User: How can a small protein cover greasy side chains, pair with an exposed strand and accommodate the charges around them? That is the problem at this site on UPF0145 protein KKC1_16190, from Clostridia.

The target is: MILETCELKQDYEVLGLVKGSRVRAVNALNDMTSALKNIIGGELGSYSKLLKETRDAVMDDMIKEAKALGADATIAVRFTSSQVAQGSAEIVVYGTAIKLKG

The starting minibinder, of 68 residues, is: SPEEDREFRRRGRRVARIARRLARRTGESTEANFITPDGSYGMVSLPPDAPDDDEAYANEMLAQAKAQ

Co-folded model of the target and the binder:
Amino acid sequence: MILETCELKQDYEVLGLVKGSRVRAVNALNDMTSALKNIIGGELGSYSKLLKETRDAVMDDMIKEAKALGADATIAVRFTSSQVAQGSAEIVVYGTAIKLKG
Amino acid sequence: SPEEDREFRRRGRRVARIARRLARRTGESTEANFITPDGSYGMVSLPPDAPDDDEAYANEMLAQAKAQ
Repeated sequence: MILETCELKQDYEVLGLVKGSRVRAVNALNDMTSALKNIIGGELGSYSKLLKETRDAVMDDMIKEAKALGADATIAVRFTSSQVAQGSAEIVVYGTAIKLKG
Repeated sequence: SPEEDREFRRRGRRVARIARRLARRTGESTEANFITPDGSYGMVSLPPDAPDDDEAYANEMLAQAKAQ
């Protein structure tokens, strides 16, 4: 009996898997790397902001999905990326949506 | 408001506890976040040996949510 007290006493409910994703052009990502190299000198500028905006966008999409399920939180959140076609990459975040009981 | 911050911290402590227990059970760091009603969120990463200080993690999540 390995789950009885944890399962019976858990103060949250698992609602499901949630995710967010965006597809970005690989050339744009390569260009941002080159531009950052040329701008290094004390200001991260718009290049760093674009990277942050992409990460924030996928997080916001995942959070919207979690809210639609009635979630209070997400746990076991992971970020990954992969090339989906020549010249494009998909940036994905996913996690487990939970609802706090009580 | 102070009342909203207090409620956020209370619920944030619960999320931090859940994540800490998960990290200990799995032996791997766990990322977790708490979502406010307006959709703001704070995220923390809890290693398997995270200190038993749920309030510190809740305060960090609140600070991140306010910075959004």

Advisor: The binder pairs its first strand with the target's backbone, while its first helix and second strand cover nearby side chains. All structures and binding outcomes here are computational estimates, not measurements.

User: What does p.Gly39Tyr do? In the binder's second strand, Gly39 only grazes target Ile63 and Lys67.

Advisor: Predicted binding is about the same. The tyrosine rests against target Lys67, apparently adding little, so the start remains the working design.

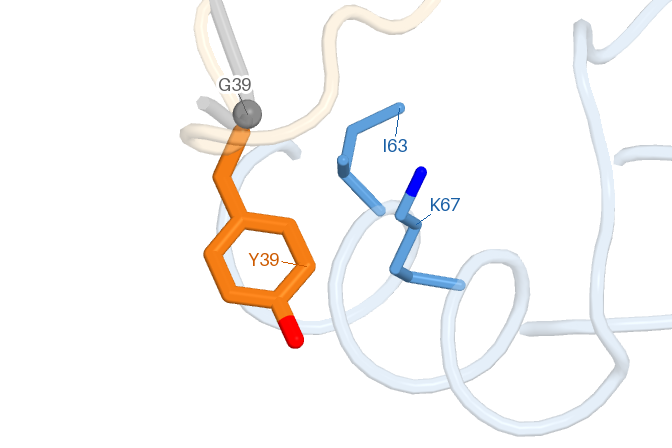
Replacement p.Gly39Tyr near target Ile63 and Lys67, with the old residue gray, the new one orange and target residues blue. The close-ups each come from a single predicted structure, whose polar contacts are dashed; the text follows the consensus of the predictions, so the two can differ.

User: And p.Ile35Arg? This first-strand isoleucine nestles among target Ile63, Lys67, Asp72 and Ala73, pairing backbones with Asp72.

Advisor: The calculation strongly disfavors it. No reliable bound arrangement emerges, probably because a long, charged side chain suits this largely nonpolar niche poorly.

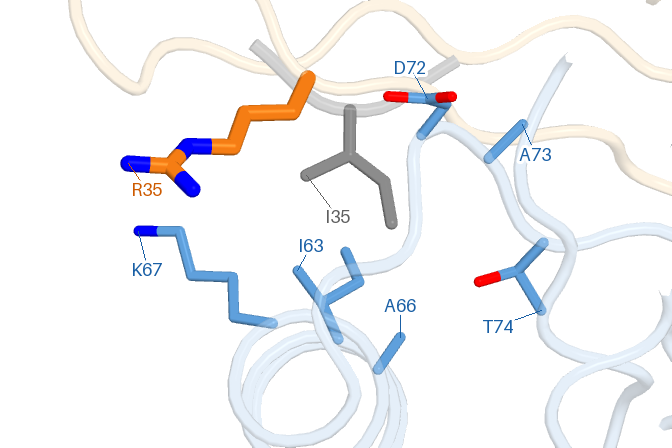
Replacement p.Ile35Arg among target Ile63, Lys67, Asp72 and Ala73.

User: In the same strand, binder Ala32 touches target Ile75. What about p.Ala32Leu?

Advisor: Predicted binding is weaker, and the candidate's placement is uncertain. Leucine may be too bulky so close to the paired strands.

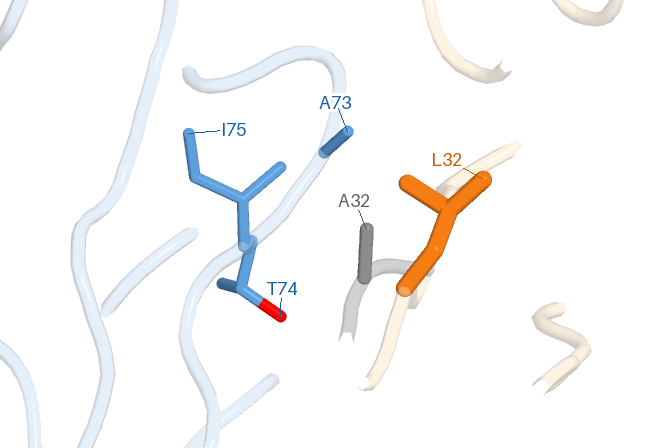
Replacement p.Ala32Leu beside target Ala73, Thr74 and Ile75.

User: Binder Tyr41, in the second strand, covers target Met59 and Ile63 and hydrogen-bonds to Asp60. How does p.Tyr41Leu fare?

Advisor: It is strongly disfavored by the calculation, with no dependable contacts to inspect. Leucine keeps the greasy character but may lack the ring's reach and flat surface.

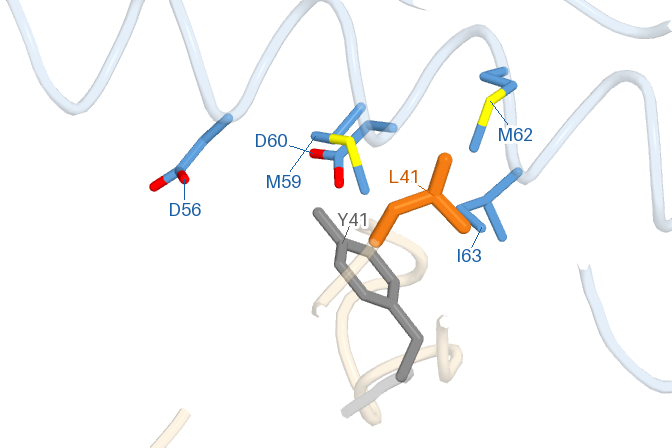
Replacement p.Tyr41Leu overlaid on the working design's pose, near target Met59, Asp60 and Ile63.

User: What about p.Val15Ala, where the binder's first helix meets target Ala73 and Leu100?

Advisor: Predicted binding is much weaker, and the binder finds no clear position. Alanine is probably too short to fill the space that valine occupies.

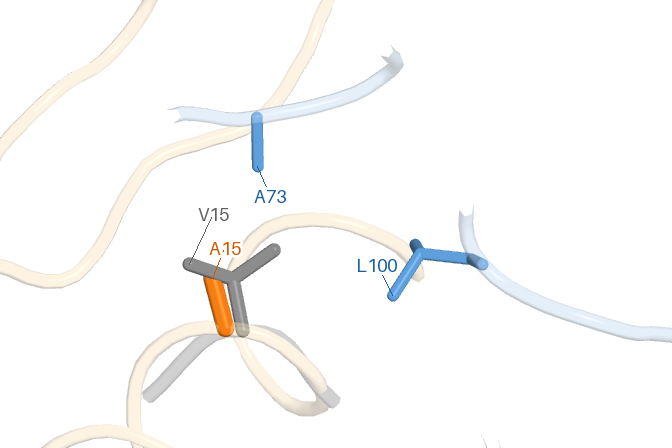
Replacement p.Val15Ala overlaid on the working design's pose, near target Ala73 and Leu100.

User: First-strand Asn33 of the binder hydrogen-bonds to target Thr74 through both backbone and side chain. What follows from p.Asn33Glu?

Advisor: The calculation disfavors it heavily and leaves the complex ill-defined. A likely cost is burying a negative charge without a partner.

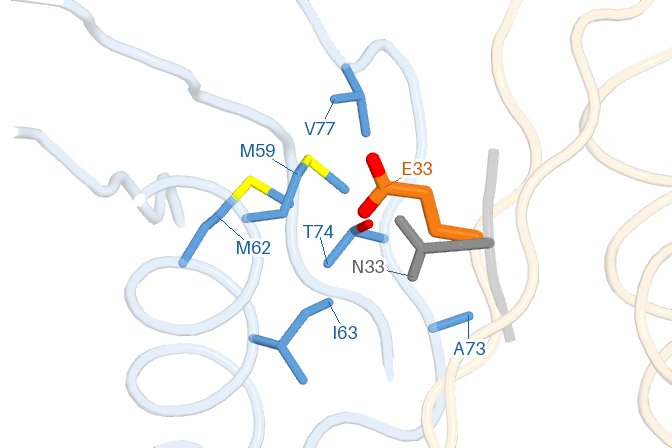
Replacement p.Asn33Glu overlaid on the working design's pose, near target Met59, Ile63 and Thr74.

User: How does p.Tyr41Ile compare, replacing the binder ring that meets target Met59, Asp60 and Ile63?

Advisor: Predicted binding is far weaker, with no trustworthy placement. Isoleucine generally suits strands, but its compact, branched shape may not cover the target helix as tyrosine does.

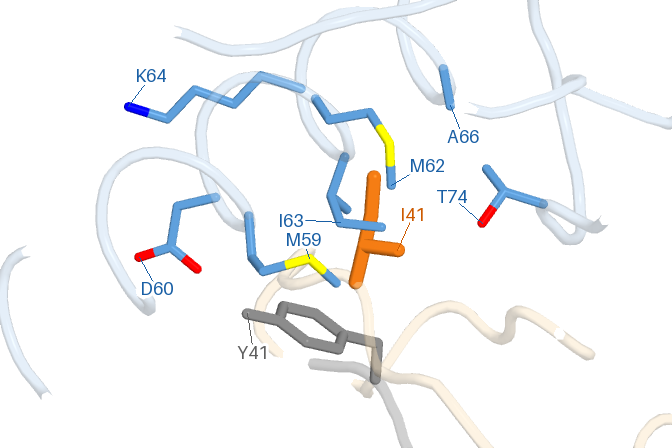
Replacement p.Tyr41Ile overlaid on the working design's pose, near target Met59, Asp60 and Ile63.

User: Binder Ile18, in the first helix, leans on target Tyr12 and Ile75. What does p.Ile18Lys do?

Advisor: This candidate is strongly disfavored by the calculation. Its contacts are unresolved, but lysine would plausibly bring an unpaired charge into a hydrophobic patch.

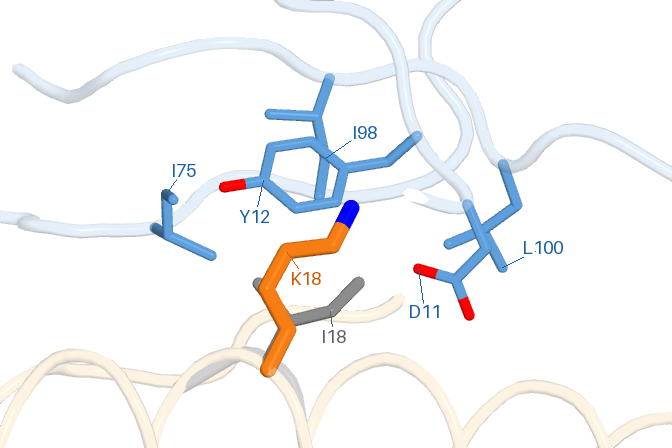
Replacement p.Ile18Lys overlaid on the working design's pose, near target Tyr12 and Ile75.

User: And p.Tyr41Glu, at the binder's contact with target Met59, Asp60 and Ile63?

Advisor: Predicted binding is weaker, without a settled arrangement. Losing the ring may again matter, and glutamate could also repel target Asp60.

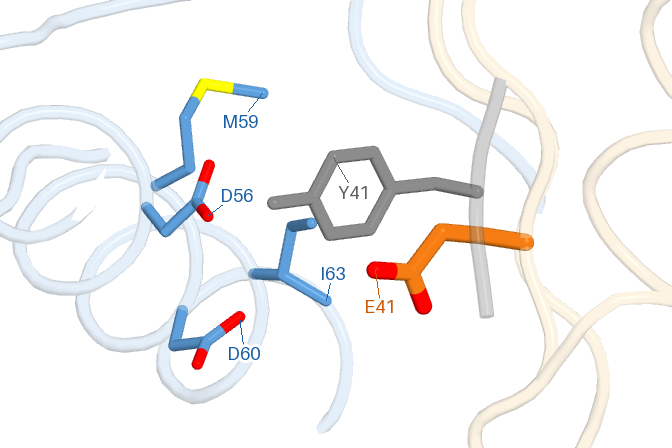
Replacement p.Tyr41Glu near target Asp56, Met59, Asp60 and Ile63.

User: From the binder's first helix, Arg14 hydrogen-bonds to the backbones of target Asp11 and Lys101. What about p.Arg14Glu?

Advisor: The calculation shows essentially no change. Glutamate loses those bonds and sits near the like charge of target Asp11, so the contacts do not explain this tolerance. The working design keeps Arg14.

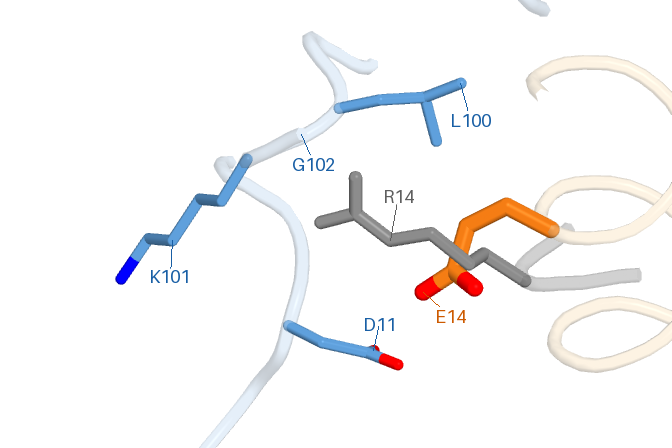
Replacement p.Arg14Glu near target Asp11, Leu100 and Lys101.

User: In that helix, binder Arg11 forms a salt bridge with target Asp72 and touches Leu100. How does p.Arg11His fare?

Advisor: Predicted binding stays level. Histidine retains the contact with target Leu100 without the salt bridge, suggesting that the charge pair contributes little. The replacement is not adopted.

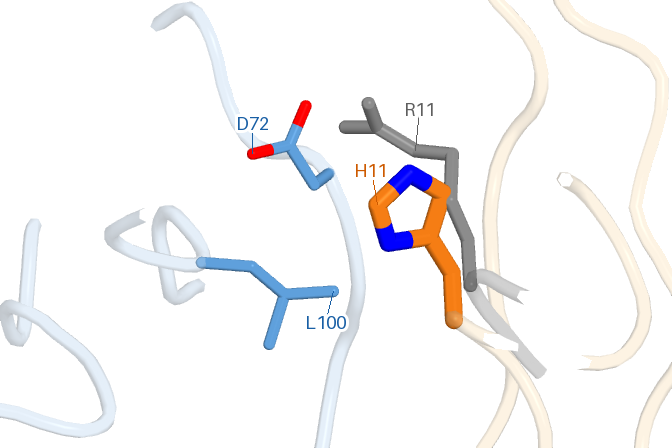
Replacement p.Arg11His beside target Asp72 and Leu100.

User: What happens with p.Tyr41Ser, where the binder's tyrosine meets target Met59, Asp60 and Ile63?

Advisor: Predicted binding is much weaker, and no convincing complex forms. A hydroxyl on so short a side chain apparently cannot stand in for the whole tyrosine.

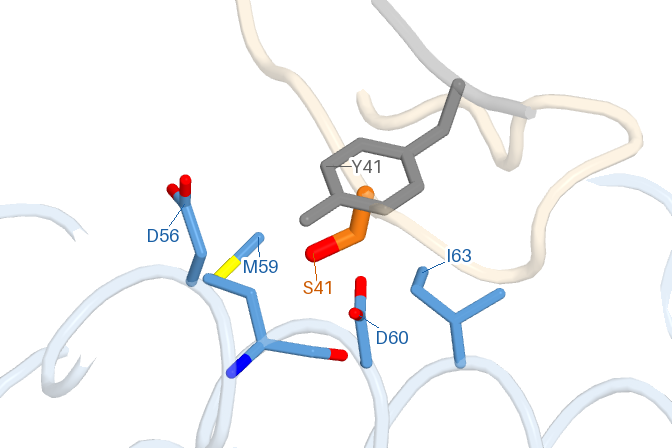
Replacement p.Tyr41Ser overlaid on the working design's pose, near target Met59, Asp60 and Ile63.

User: And p.Ile18Val, at the binder helix's contact with target Tyr12 and Ile75?

Advisor: The calculation neither favors nor disfavors it. Valine keeps both contacts, and binder Arg14 now touches target Leu100. A smaller hydrophobic residue seems sufficient, though the working design remains the start.

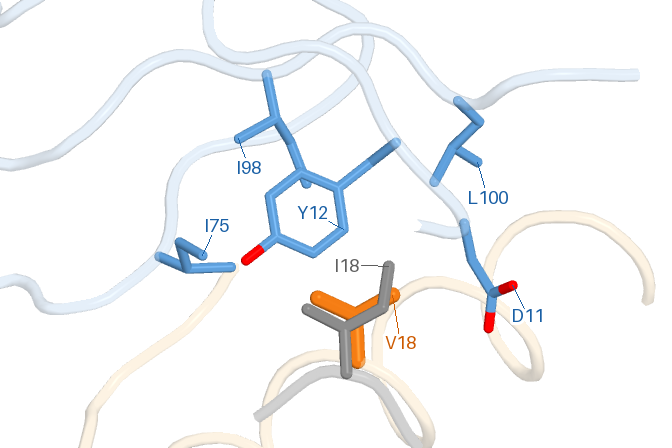
Replacement p.Ile18Val near target Tyr12, Ile75 and Leu100.

User: What does p.Asn33Val do, where the binder's asparagine hydrogen-bonds to target Thr74?

Advisor: Predicted binding is stronger, and this candidate becomes the working design. Valine keeps the backbone bond to target Thr74 and trades the side-chain bonds for contact with target Met59. Elsewhere, binder Tyr41 loses its hydrogen bond to target Asp60. A nonpolar, strand-friendly side chain probably suits this spot better than asparagine or glutamate.

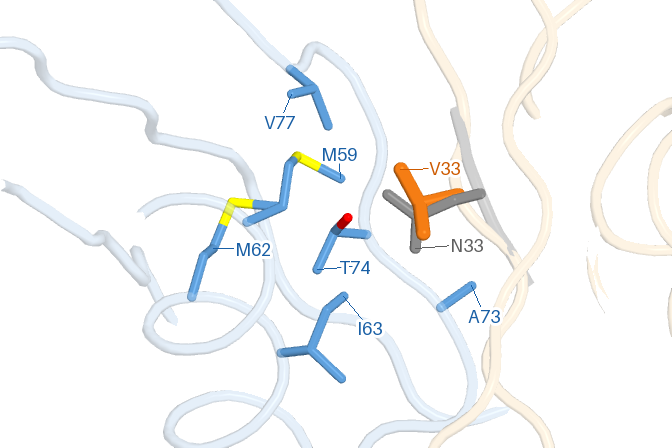
Replacement p.Asn33Val near target Met59, Ile63 and Thr74.

User: Binder Asp38, in a loop, only brushes target Lys67. What about adding p.Asp38Trp?

Advisor: The calculation disfavors it relative to the new working design, so Asp38 stays. Tryptophan makes no consistent target contact, although binder Val33 gains one with target Ile63. Aspartate may simply suit the turn better than a large, exposed ring.

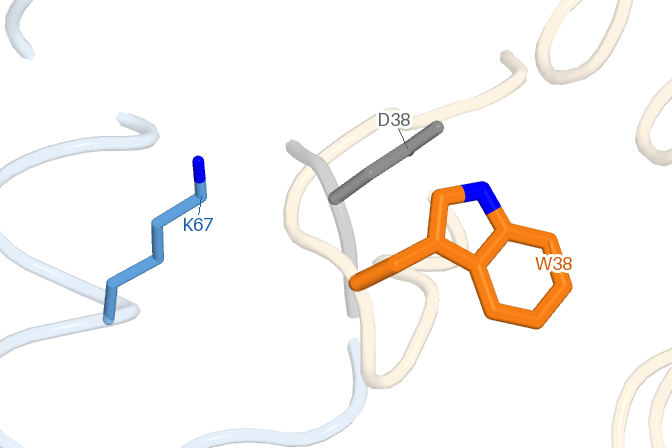
Replacement p.Asp38Trp near target Lys67.

User: In the working design, first-strand Phe34 makes only glancing contact with target Asp72 and Ala73. How does p.Phe34Leu fare?

Advisor: It is favored by the calculation and joins Val33 in the working design. Leucine skims the same target residues, so the contacts do not explain the gain. It might help the binder's own strand sit better.

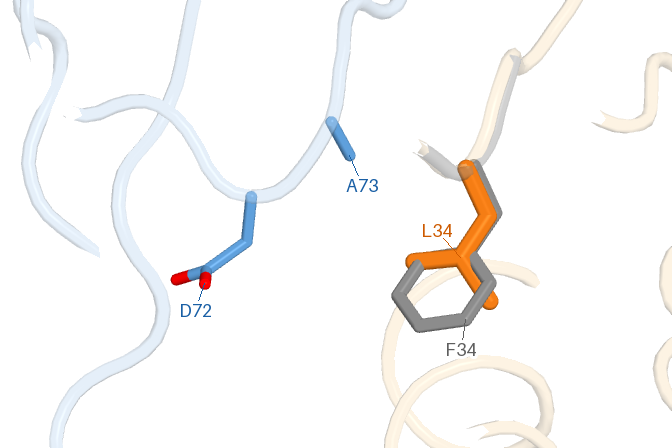
Replacement p.Phe34Leu beside target Asp72 and Ala73.

User: Along that strand, binder Thr36 scarcely reaches target Lys67. What does p.Thr36Ala do?

Advisor: Predicted binding is stronger, and the replacement is carried forward. Alanine's contact with target Lys67 is just as faint, leaving the cause unclear. An effect on the binder's adjacent turn is possible.

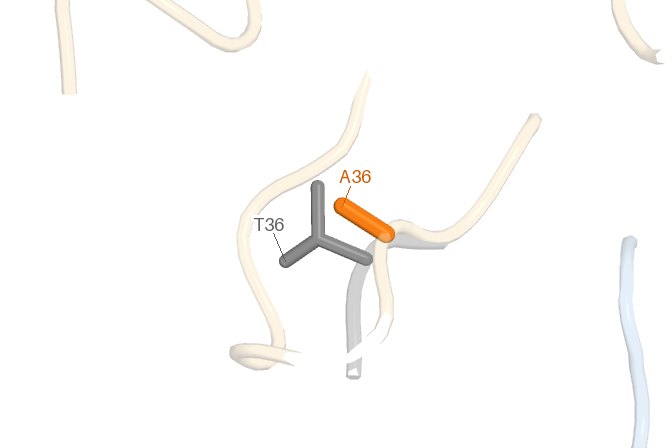
Replacement p.Thr36Ala, with no target residue close enough to be drawn.

User: Which candidate is best overall?

Advisor: The one combining p.Asn33Val, p.Phe34Leu and p.Thr36Ala. Its predicted binding is much stronger than the start's, and its interface is modelled with confidence.

Its sequence is: SPEEDREFRRRGRRVARIARRLARRTGESTEAVLIAPDGSYGMVSLPPDAPDDDEAYANEMLAQAKAQ

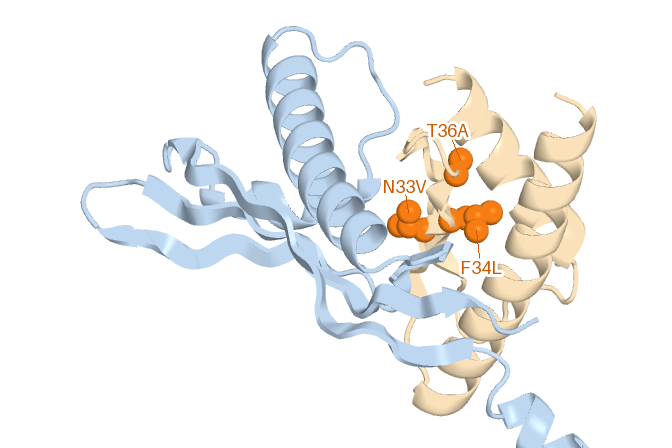
The whole final complex, with the target pale blue, the binder pale orange and side chains that differ from the start as orange spheres.

User: So what does this target want from a binder?

Advisor: The predictions favor a paired strand surrounded by hydrophobic side chains. Binder Glu31, Val33 and Ile35 make backbone hydrogen bonds along the target stretch from Asp72 to Val77. On that binder strand, the preferred residues are isoleucine at 35, valine at 33 and a small alanine at 32. Leucine at 34 and alanine at 36 are also favored, perhaps indirectly.

On either side, the predictions favor binder Tyr41 over target Met59 and Ile63, binder Val15 against target Ala73 and Leu100, and isoleucine or valine at binder position 18 beside target Tyr12. Binder Arg11 and Arg14 seem less critical, each tolerating the replacement tried.

In the binder, the calculations argue against the charged residues tried at 18, 33 and 35, added bulk at 32 or 38, shortening Val15, and exchanging Tyr41's ring for a nonaromatic side chain.